User: The target is a DUF86 domain-containing protein from Oscillatoriophycideae.

Target sequence: MNQYLAELSEYGSITLEDYRTLRERQLAIERLIQLIVQTGIDINYQILKCLDIESPNNARDALFQIVELGILEEHLAVQLTESIKLRNLLVHLYKKIDPDIVHSSIANILRDYPRYQRSIVQYLDSLEAENG

Starting nanobody, numbered sequentially along the chain: QVQLVESGGGLVQSGDSLRLSCTASGRISSLDLMGWYRQAPGKRRELVADIIGYEGTEYADSVKGRFTISRDNTKDTVYLQMNSLKPEDTAVYYCNAFNLPIGRAYWGKGTQVTVSS

In silico complex, binder last:
């Protein structure tokens, strides 16, 4: 996740006009968003599996189970659901997504996913402290 | 690798202001998530405020409107301006840096803030 966030941050100041006109940039940004969001989804399922908790059928419910475990704050989880919705839309390759929506999501992802990663690392560190 | 040094704590009266500083001894990139946590006696350590970049700030509800976090990457320093201090703000305040590329957290030793009524 951290490498994808670093790559996306290089586009953090891209204007909407540049986004609309630079096809290679569009593809790179859309792919990075998908990879970042999917990695977070996979981490949530791995945590639930390691805790022997039956995984929900969808990514949103898994995310809120992480909140119930005290690993993630609820307000951050609410914000992350918007990125999960975007990732689901991007997976449908035959649909044209409004470039304004994807462009505005760059800032949201750069706001939210560093804080998500920090929460996950803090949880993992707390497990090491308990075992040691 | 990275050491964080807090300063600016002390004893003040209710309603006063304090400014905390946290200076890093190593390089801190604009991607690093910097912040302040606090721990009052008998309570869990809680996030007070954090910042990514220069303007990506978030605050705990209990401090919104009273505290302001800011950052100067040229000096590798993060500030917490604390206004309208209350006795319930009494705690040890810890600086935290989360290095995003490495995925590693760094902690300061903490600075005591005591607010008397």
């Amino acid at each position: 996740m951290n490498q994808y966030l670093a790559e996306l941050s290089e586009y953090g100041s891209i204007t909407l006009e540049d986004y609309r006109t630079l096809r290679e940039r569009q593809l790179a940004i859309e792919r990075l968003i998908q990879l970042i969001v999917q990695t977070g989804i996979d981490i949530n399922y791995q945590i639930l599996k390691c805790l022997d908790i039956e995984s929900p059928n969808n990514a949103r419910d898994a995310l809120f189970q992480i909140v119930e475990l005290g690993i993630l704050e609820e307000h951050l989880a609410v914000q992350l659901t918007e990125s999960i919705k975007l990732r689901n839309l991007l997976v449908h390759l035959y649909k044209k997504i409004d470039p304004d929506i994807v462009h505005s999501s760059i800032a949201n992802i750069l706001r939210d996913y560093p804080r998500y990663q920090r929460s996950i690392v803090q949880y993992l560190d707390s497990l090491e402290a308990e075992n040691g | 690798q990275v050491q964080l040094v807090e300063s600016g704590g002390g004893l003040v009266q209710s309603g006063d202001s304090l400014r905390l500083s946290c200076t890093a001894s190593g390089r801190i990139s604009s991607l690093d998530l910097m912040g302040w946590y606090r721990q009052a006696p008998g309570k869990r350590r809680e996030l007070v405020a954090d910042i990514i970049g220069y303007e990506g700030t978030e605050y705990a509800d209990s401090v919104k409107g009273r505290f302001t976090i800011s950052r100067d990457n040229t000096k590798d320093t993060v500030y917490l301006q604390m206004n309208s201090l209350k006795p319930e703000d009494t705690a040890v305040y810890y600086c935290n840096a989360f290095n995003l590329p490495i995925g590693r957290a760094y902690w300061g030793k903490g600075t005591q803030v005591t607010v008397s009524s």

Reply: Every structure and effect on binding described here comes from computation, not experiment.

User: The first design is Leu33Ile/Ala105Asn. The binder's Leu33, in CDR1, packs against target Arg115 and Arg118, while Ala105, in CDR3, makes no lasting contact. What happens?

Reply: Predicted affinity rises, and this design becomes the incumbent. Ile33 keeps both arginines and adds target Pro114. Asn105 hydrogen-bonds to target Gln122, which the binder's Trp107 now also touches. A closer hydrophobic fit, a new polar partner or both could be responsible.

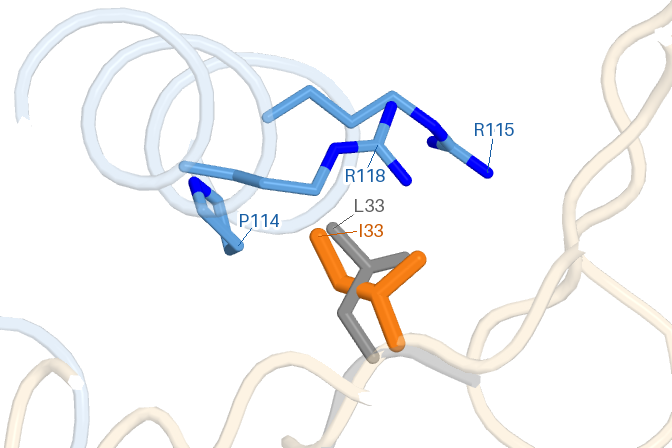
Leu33Ile beside target Pro114, Arg115 and Arg118, with the old side chain gray, the new one orange and target residues blue. Each close-up shows one of several predicted models, with close polar atoms joined by dashes; the text counts only contacts that most of the models share.

User: What about Glu58Asp/Phe98Leu? Glu58, in CDR2, rests on target Arg115, and Phe98, in CDR3, on target Gln117, Arg118 and Val121.

Reply: Predicted affinity falls sharply, and no reliable binding arrangement emerges. Both substitutions preserve general chemistry but shrink the side chain, so lost reach or the missing aromatic face may matter.

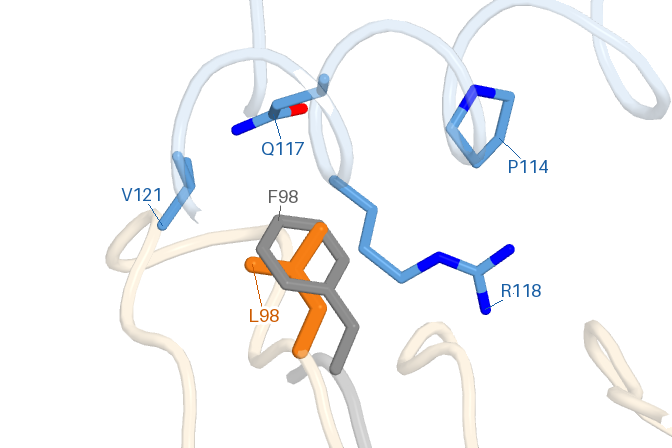
Phe98Leu with target Pro114, Gln117, Arg118 and Val121.

User: Next is Ile33Glu/Leu100Ser. Ile33 covers target Pro114, Arg115 and Arg118. Leu100, in CDR3, packs against target Leu5 and Pro114, and its backbone hydrogen-bonds to target Asn2.

Reply: There is a steep fall in predicted affinity, with no dependable model of the complex. Both hydrophobic side chains on the target's Pro114 turn polar, which probably costs more than an acid near the arginines could repay.

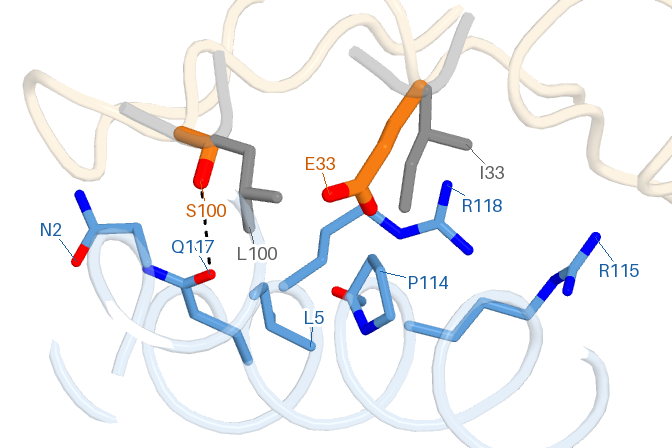
Ile33Glu/Leu100Ser with target Asn2, Leu5, Pro114, Arg115, Gln117 and Arg118.

User: And Ile52Asp/Gly56Asn/Asn99Ser? In CDR2, Ile52 touches target Pro114 and Arg115, and the Gly56 backbone hydrogen-bonds to that arginine. Asn99, in CDR3, has no regular partner.

Reply: This design takes over as the incumbent, because predicted affinity rises. Asp52 gives up Pro114 but forms a salt bridge with Arg115. Asn56 keeps the backbone bond and adds packing on target Arg111, while Ser99 stays out of contact. The binder's Tyr37 also settles against target Gln122. Better pairing with the arginines is plausible, though no substitution is isolated.

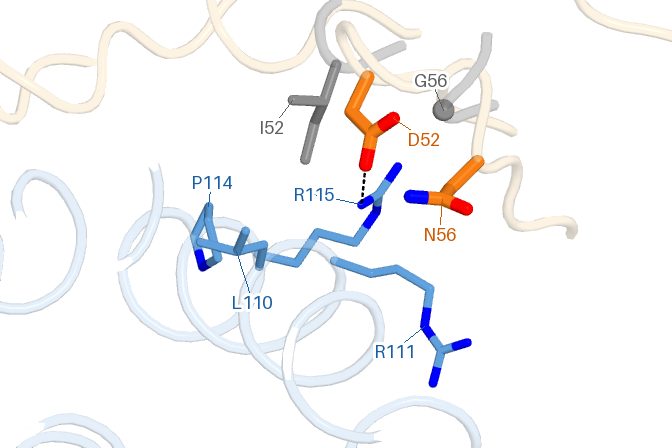
Ile52Asp/Gly56Asn with target Leu110, Arg111, Pro114 and Arg115.

User: How does Asp52Glu/Glu58Thr/Asn96Gln fare? Asp52 and Glu58 both lie against target Arg115, with Glu58 also near the like-charged target Asp112. Asn96 only grazes target Arg118 and Gln122.

Reply: Predicted affinity falls. Glu52 keeps the salt bridge and shifts its packing to target Pro114, Thr58 hydrogen-bonds to Arg115, and Gln96 to Arg118. However, the binder's Tyr37 loses its bond to Arg118 and its packing on Gln122, and Asn56 leaves target Arg111. The new bonds seem to come at the expense of existing contacts.

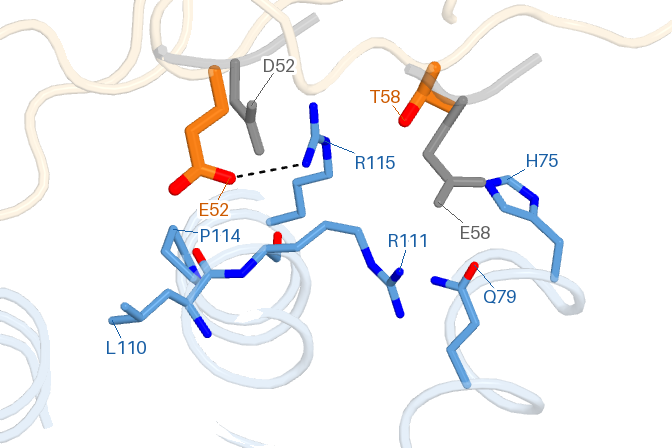
Asp52Glu/Glu58Thr with target His75, Gln79, Leu110, Arg111, Pro114 and Arg115.

User: What does Asn56Asp/Gly103Gln do? Asn56 contacts target Arg111 and, through its backbone, Arg115. Gly103, in CDR3, brushes target Asn2 and Val121.

Reply: Predicted affinity holds about level, so the incumbent stays. Asp56 makes the same contacts as Asn56, with no salt bridge despite the nearby arginines, and Gln103 packs against Asn2. Either both substitutions matter little or their effects cancel.

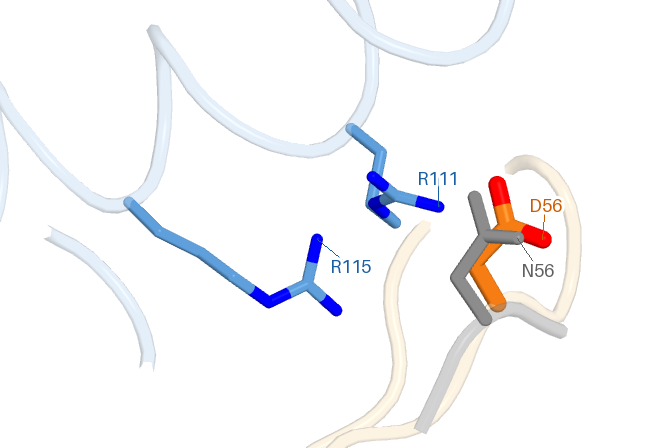
Asn56Asp with target Arg111 and Arg115.

User: Consider Phe98Tyr/Asn105Phe. Phe98 sits on target Gln117, Arg118 and Val121, and Asn105 hydrogen-bonds to target Gln122 and the Arg118 backbone.

Reply: Predicted affinity falls a long way. Tyr98 retains the packing and adds a bond to Gln117. Phe105 lies across Arg118, Val121 and Gln122 but cannot replace the amide's hydrogen bonds, and the binder's Tyr37 loses its own bonds to Arg118 and Gln122. The bulky ring at 105 may disrupt this polar network, although Tyr98 could contribute.

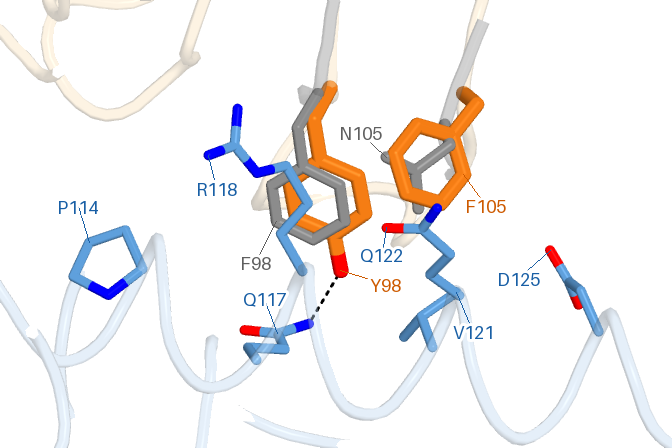
Phe98Tyr/Asn105Phe with target Pro114, Gln117, Arg118, Val121, Gln122 and Asp125.

User: What about Pro101Ser/Gly103Gln? In the incumbent, both CDR3 residues skim target Asn2, and Gly103 also skims target Val121.

Reply: Predicted affinity rises, giving a new incumbent. Ser101 remains marginal, but Gln103 packs against Asn2 and hydrogen-bonds to target Gln117, and the binder's Leu100 gains packing on Asn2. Gly103Gln brought neither that bond nor a gain when paired with Asn56Asp, so removing the rigid proline may let the loop position the glutamine better.

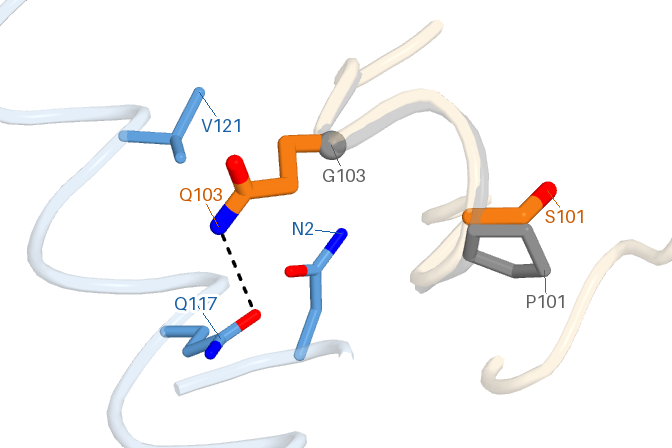
Pro101Ser/Gly103Gln with target Asn2, Gln117 and Val121.

User: Now Glu58Asp/Phe98Asp/Leu100Ile. Glu58 touches target Arg115, hydrogen-bonds to target His75 and lies near target Asp112. Phe98 and Leu100 together cover target Asn2, Leu5, Pro114, Gln117, Arg118 and Val121.

Reply: The fall in predicted affinity is large, and the binder cannot be placed with confidence. Putting a small acid where a ring covered Val121 is a likely cause. Still, both designs that remove the ring also carry Glu58Asp, and Ile100 changes shape, so the causes remain entangled.

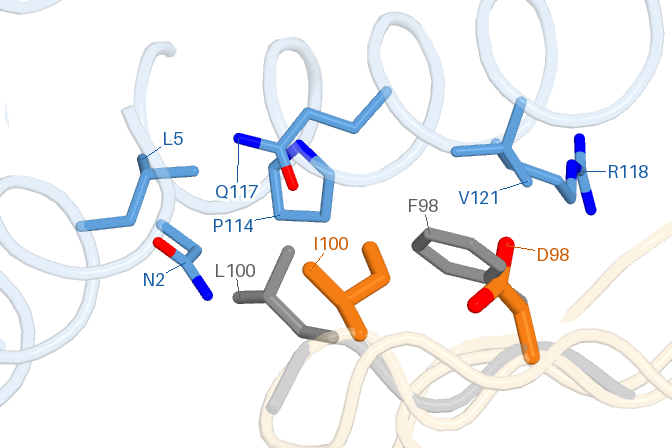
Phe98Asp/Leu100Ile laid onto the earlier design's pose, with target Asn2, Leu5, Pro114, Gln117, Arg118 and Val121.

User: And Tyr54Asn/Glu55Gly, in CDR2? Tyr54 lightly touches target Ser9 and Leu110, and Glu55 has no consistent contact.

Reply: Predicted affinity is essentially unchanged, and the incumbent remains. Neither new residue engages the target steadily, suggesting that this part of the loop contributes little.

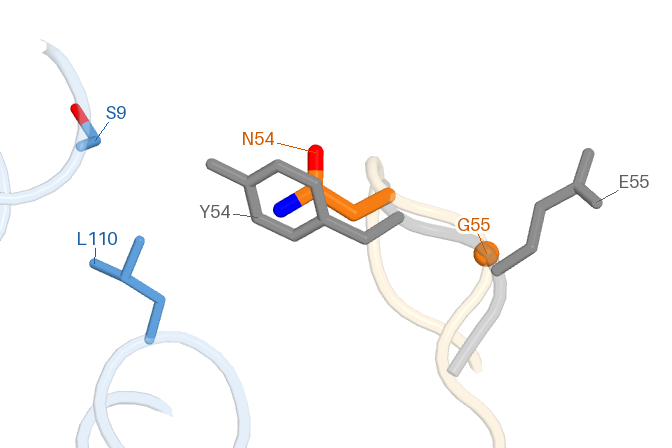
Tyr54Asn/Glu55Gly with target Ser9 and Leu110.

User: What comes of Asp50Met/Ser101Asp/Gln103Met? Asp50, in CDR2, forms salt bridges with target Arg115 and Arg118. Ser101 grazes target Asn2, while Gln103 packs against it and bonds to target Gln117.

Reply: Predicted affinity falls heavily, leaving no trustworthy pose. Methionine can reproduce neither the two salt bridges nor the amide's hydrogen bonding. Losing the charge that pairs with both arginines is probably costly, though it is not tested alone.

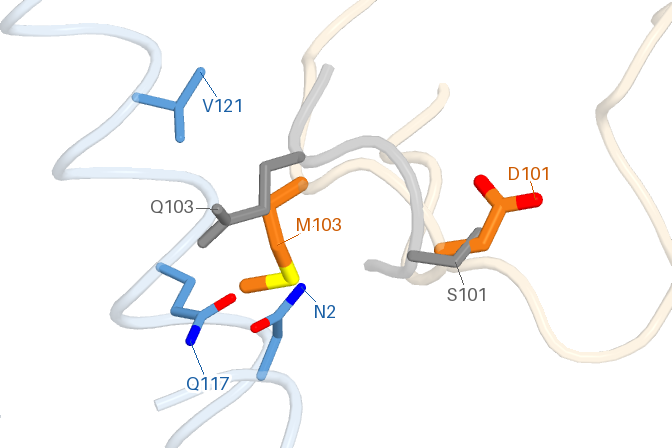
Ser101Asp/Gln103Met laid onto the earlier design's pose, with target Asn2, Gln117 and Val121.

User: How about Asp52Glu/Glu55Gly? Asp52 packs and forms a salt bridge with target Arg115, while Glu55 has no steady partner.

Reply: Here predicted affinity falls. Glu52 keeps both interactions, Gly55 adds none, and the binder's Asp50 even gains packing on Arg115, so the contacts do not explain the result. Both designs containing Glu52 lose ground, hinting that the longer acid fits less comfortably.

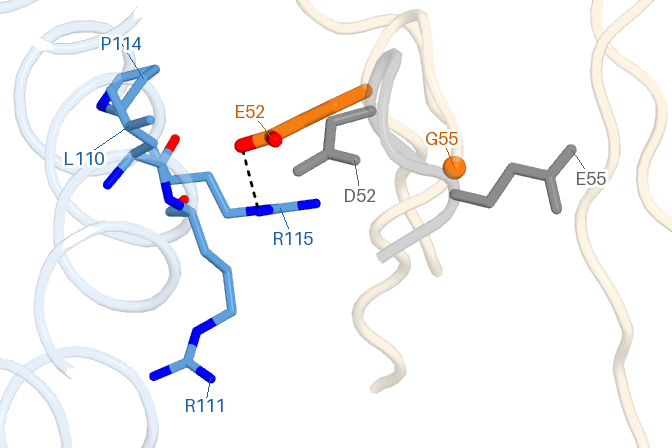
Asp52Glu/Glu55Gly with target Leu110, Arg111, Pro114 and Arg115.

User: Next is Leu100Asn/Asn105Ser. Leu100 nestles among target Asn2, Leu5, Pro114 and Gln117, and Asn105 bonds to target Gln122 and the Arg118 backbone.

Reply: The pair makes predicted affinity fall. Asn100 still touches Asn2 and hydrogen-bonds to Gln117, but abandons Leu5 and Pro114. Ser105 appears too short to keep either bond. Lost hydrophobic cover and lost polar contacts could both contribute.

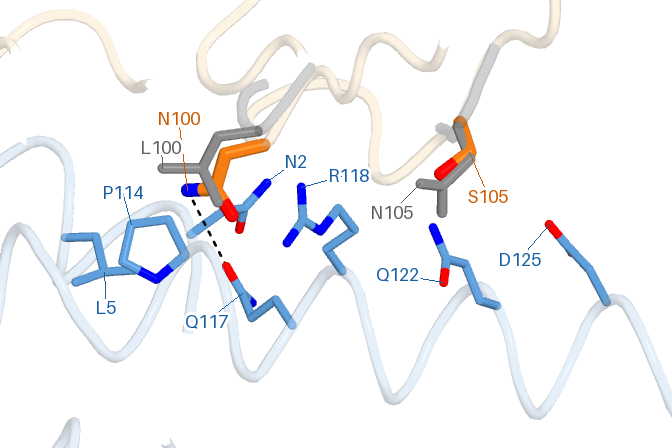
Leu100Asn/Asn105Ser with target Asn2, Leu5, Pro114, Gln117, Arg118, Gln122 and Asp125.

User: What about Ile51Gly/Tyr54His/Asn105Gln? Ile51, in CDR2, hardly reaches target Arg115, and Tyr54 brushes target Ser9 and Leu110. Asn105 links target Gln122 and the Arg118 backbone.

Reply: Predicted affinity falls. Gly51 and His54 offer little contact. Gln105 bonds to target Gln122 and Asp125 and packs against Val121, but misses the Arg118 backbone. Elsewhere, the binder's Asp52 loses its salt bridge and packing with Arg115, and Ile33 leaves Arg118. Glycine may loosen CDR2, or the longer amide may shift the binder.

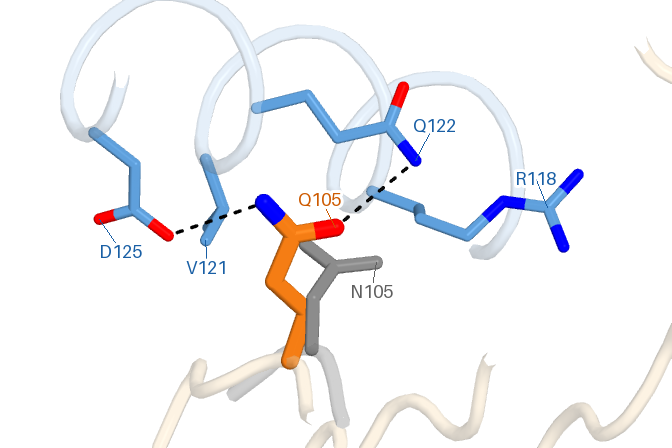
Asn105Gln with target Arg118, Val121, Gln122 and Asp125.

User: And Asp52Leu/Glu55Gly? Asp52 holds its salt bridge and packing with target Arg115, and Glu55 has no regular contact.

Reply: Predicted affinity barely moves, so the incumbent stands. Leu52 trades the salt bridge for packing on target Arg111 and Arg115. The binder's Asp50 and Asn56 gain contacts with Arg115, while Leu100 loses its packing on target Asn2. With Gly55 in both designs, leucine does better at 52 than glutamate, suggesting that fit against the arginines' hydrocarbon stems can stand in for charge.

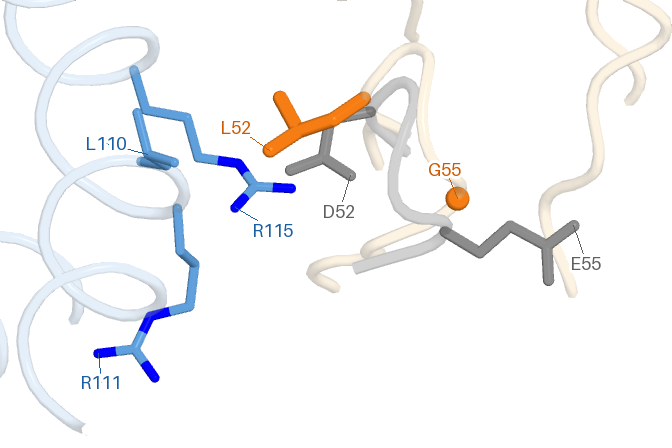
Asp52Leu/Glu55Gly with target Leu110, Arg111 and Arg115.

User: Which design is best overall, and what does this target want?

Reply: The best carries Leu33Ile/Ile52Asp/Gly56Asn/Asn99Ser/Pro101Ser/Gly103Gln/Ala105Asn. Its predicted affinity is far above the starting design's, though the modelled interface is only moderately certain.

Final sequence: QVQLVESGGGLVQSGDSLRLSCTASGRISSLDIMGWYRQAPGKRRELVADIDGYENTEYADSVKGRFTISRDNTKDTVYLQMNSLKPEDTAVYYCNAFSLSIQRNYWGKGTQVTVSS

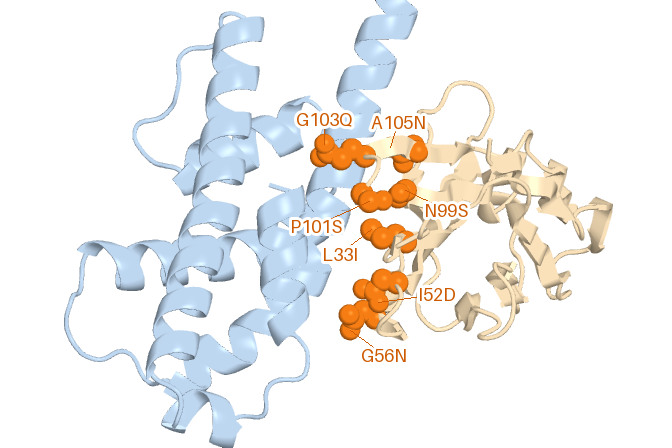
The whole final complex, with the target pale blue, the binder pale orange and side chains that differ from the start as orange spheres.

The predictions favor a binder that grips the target's helical stretch from Arg111 to Gln122, together with Asn2 and Leu5. Because substitutions came in groups, the preferences at single positions are inferences.

Around target Arg115 and Arg118, the favored binder has Asp50 pairing with both charges, Glu58 alongside, and aspartate or leucine at 52, with Asn56 reaching target Arg111. Hydrophobic cover comes from the binder's Ile33 on target Pro114, Leu100 on target Leu5 and Pro114, and Phe98 on target Val121 and the Arg118 stem. Polar contacts complete the site: the binder's Tyr37 and Asn105 bond to target Arg118 and Gln122, and Gln103, accompanied by Ser101, bonds to target Gln117.

Binder positions 54 and 55 appear tolerant. The predictions argue against polar residues at 33 and 100, losing the acid at 50 or the ring at 98, shortening Glu58, glutamate at 52, and exchanging Asn105 for serine, glutamine or phenylalanine. They also discourage adding a hydrogen bond at the cost of the contacts already surrounding the arginines.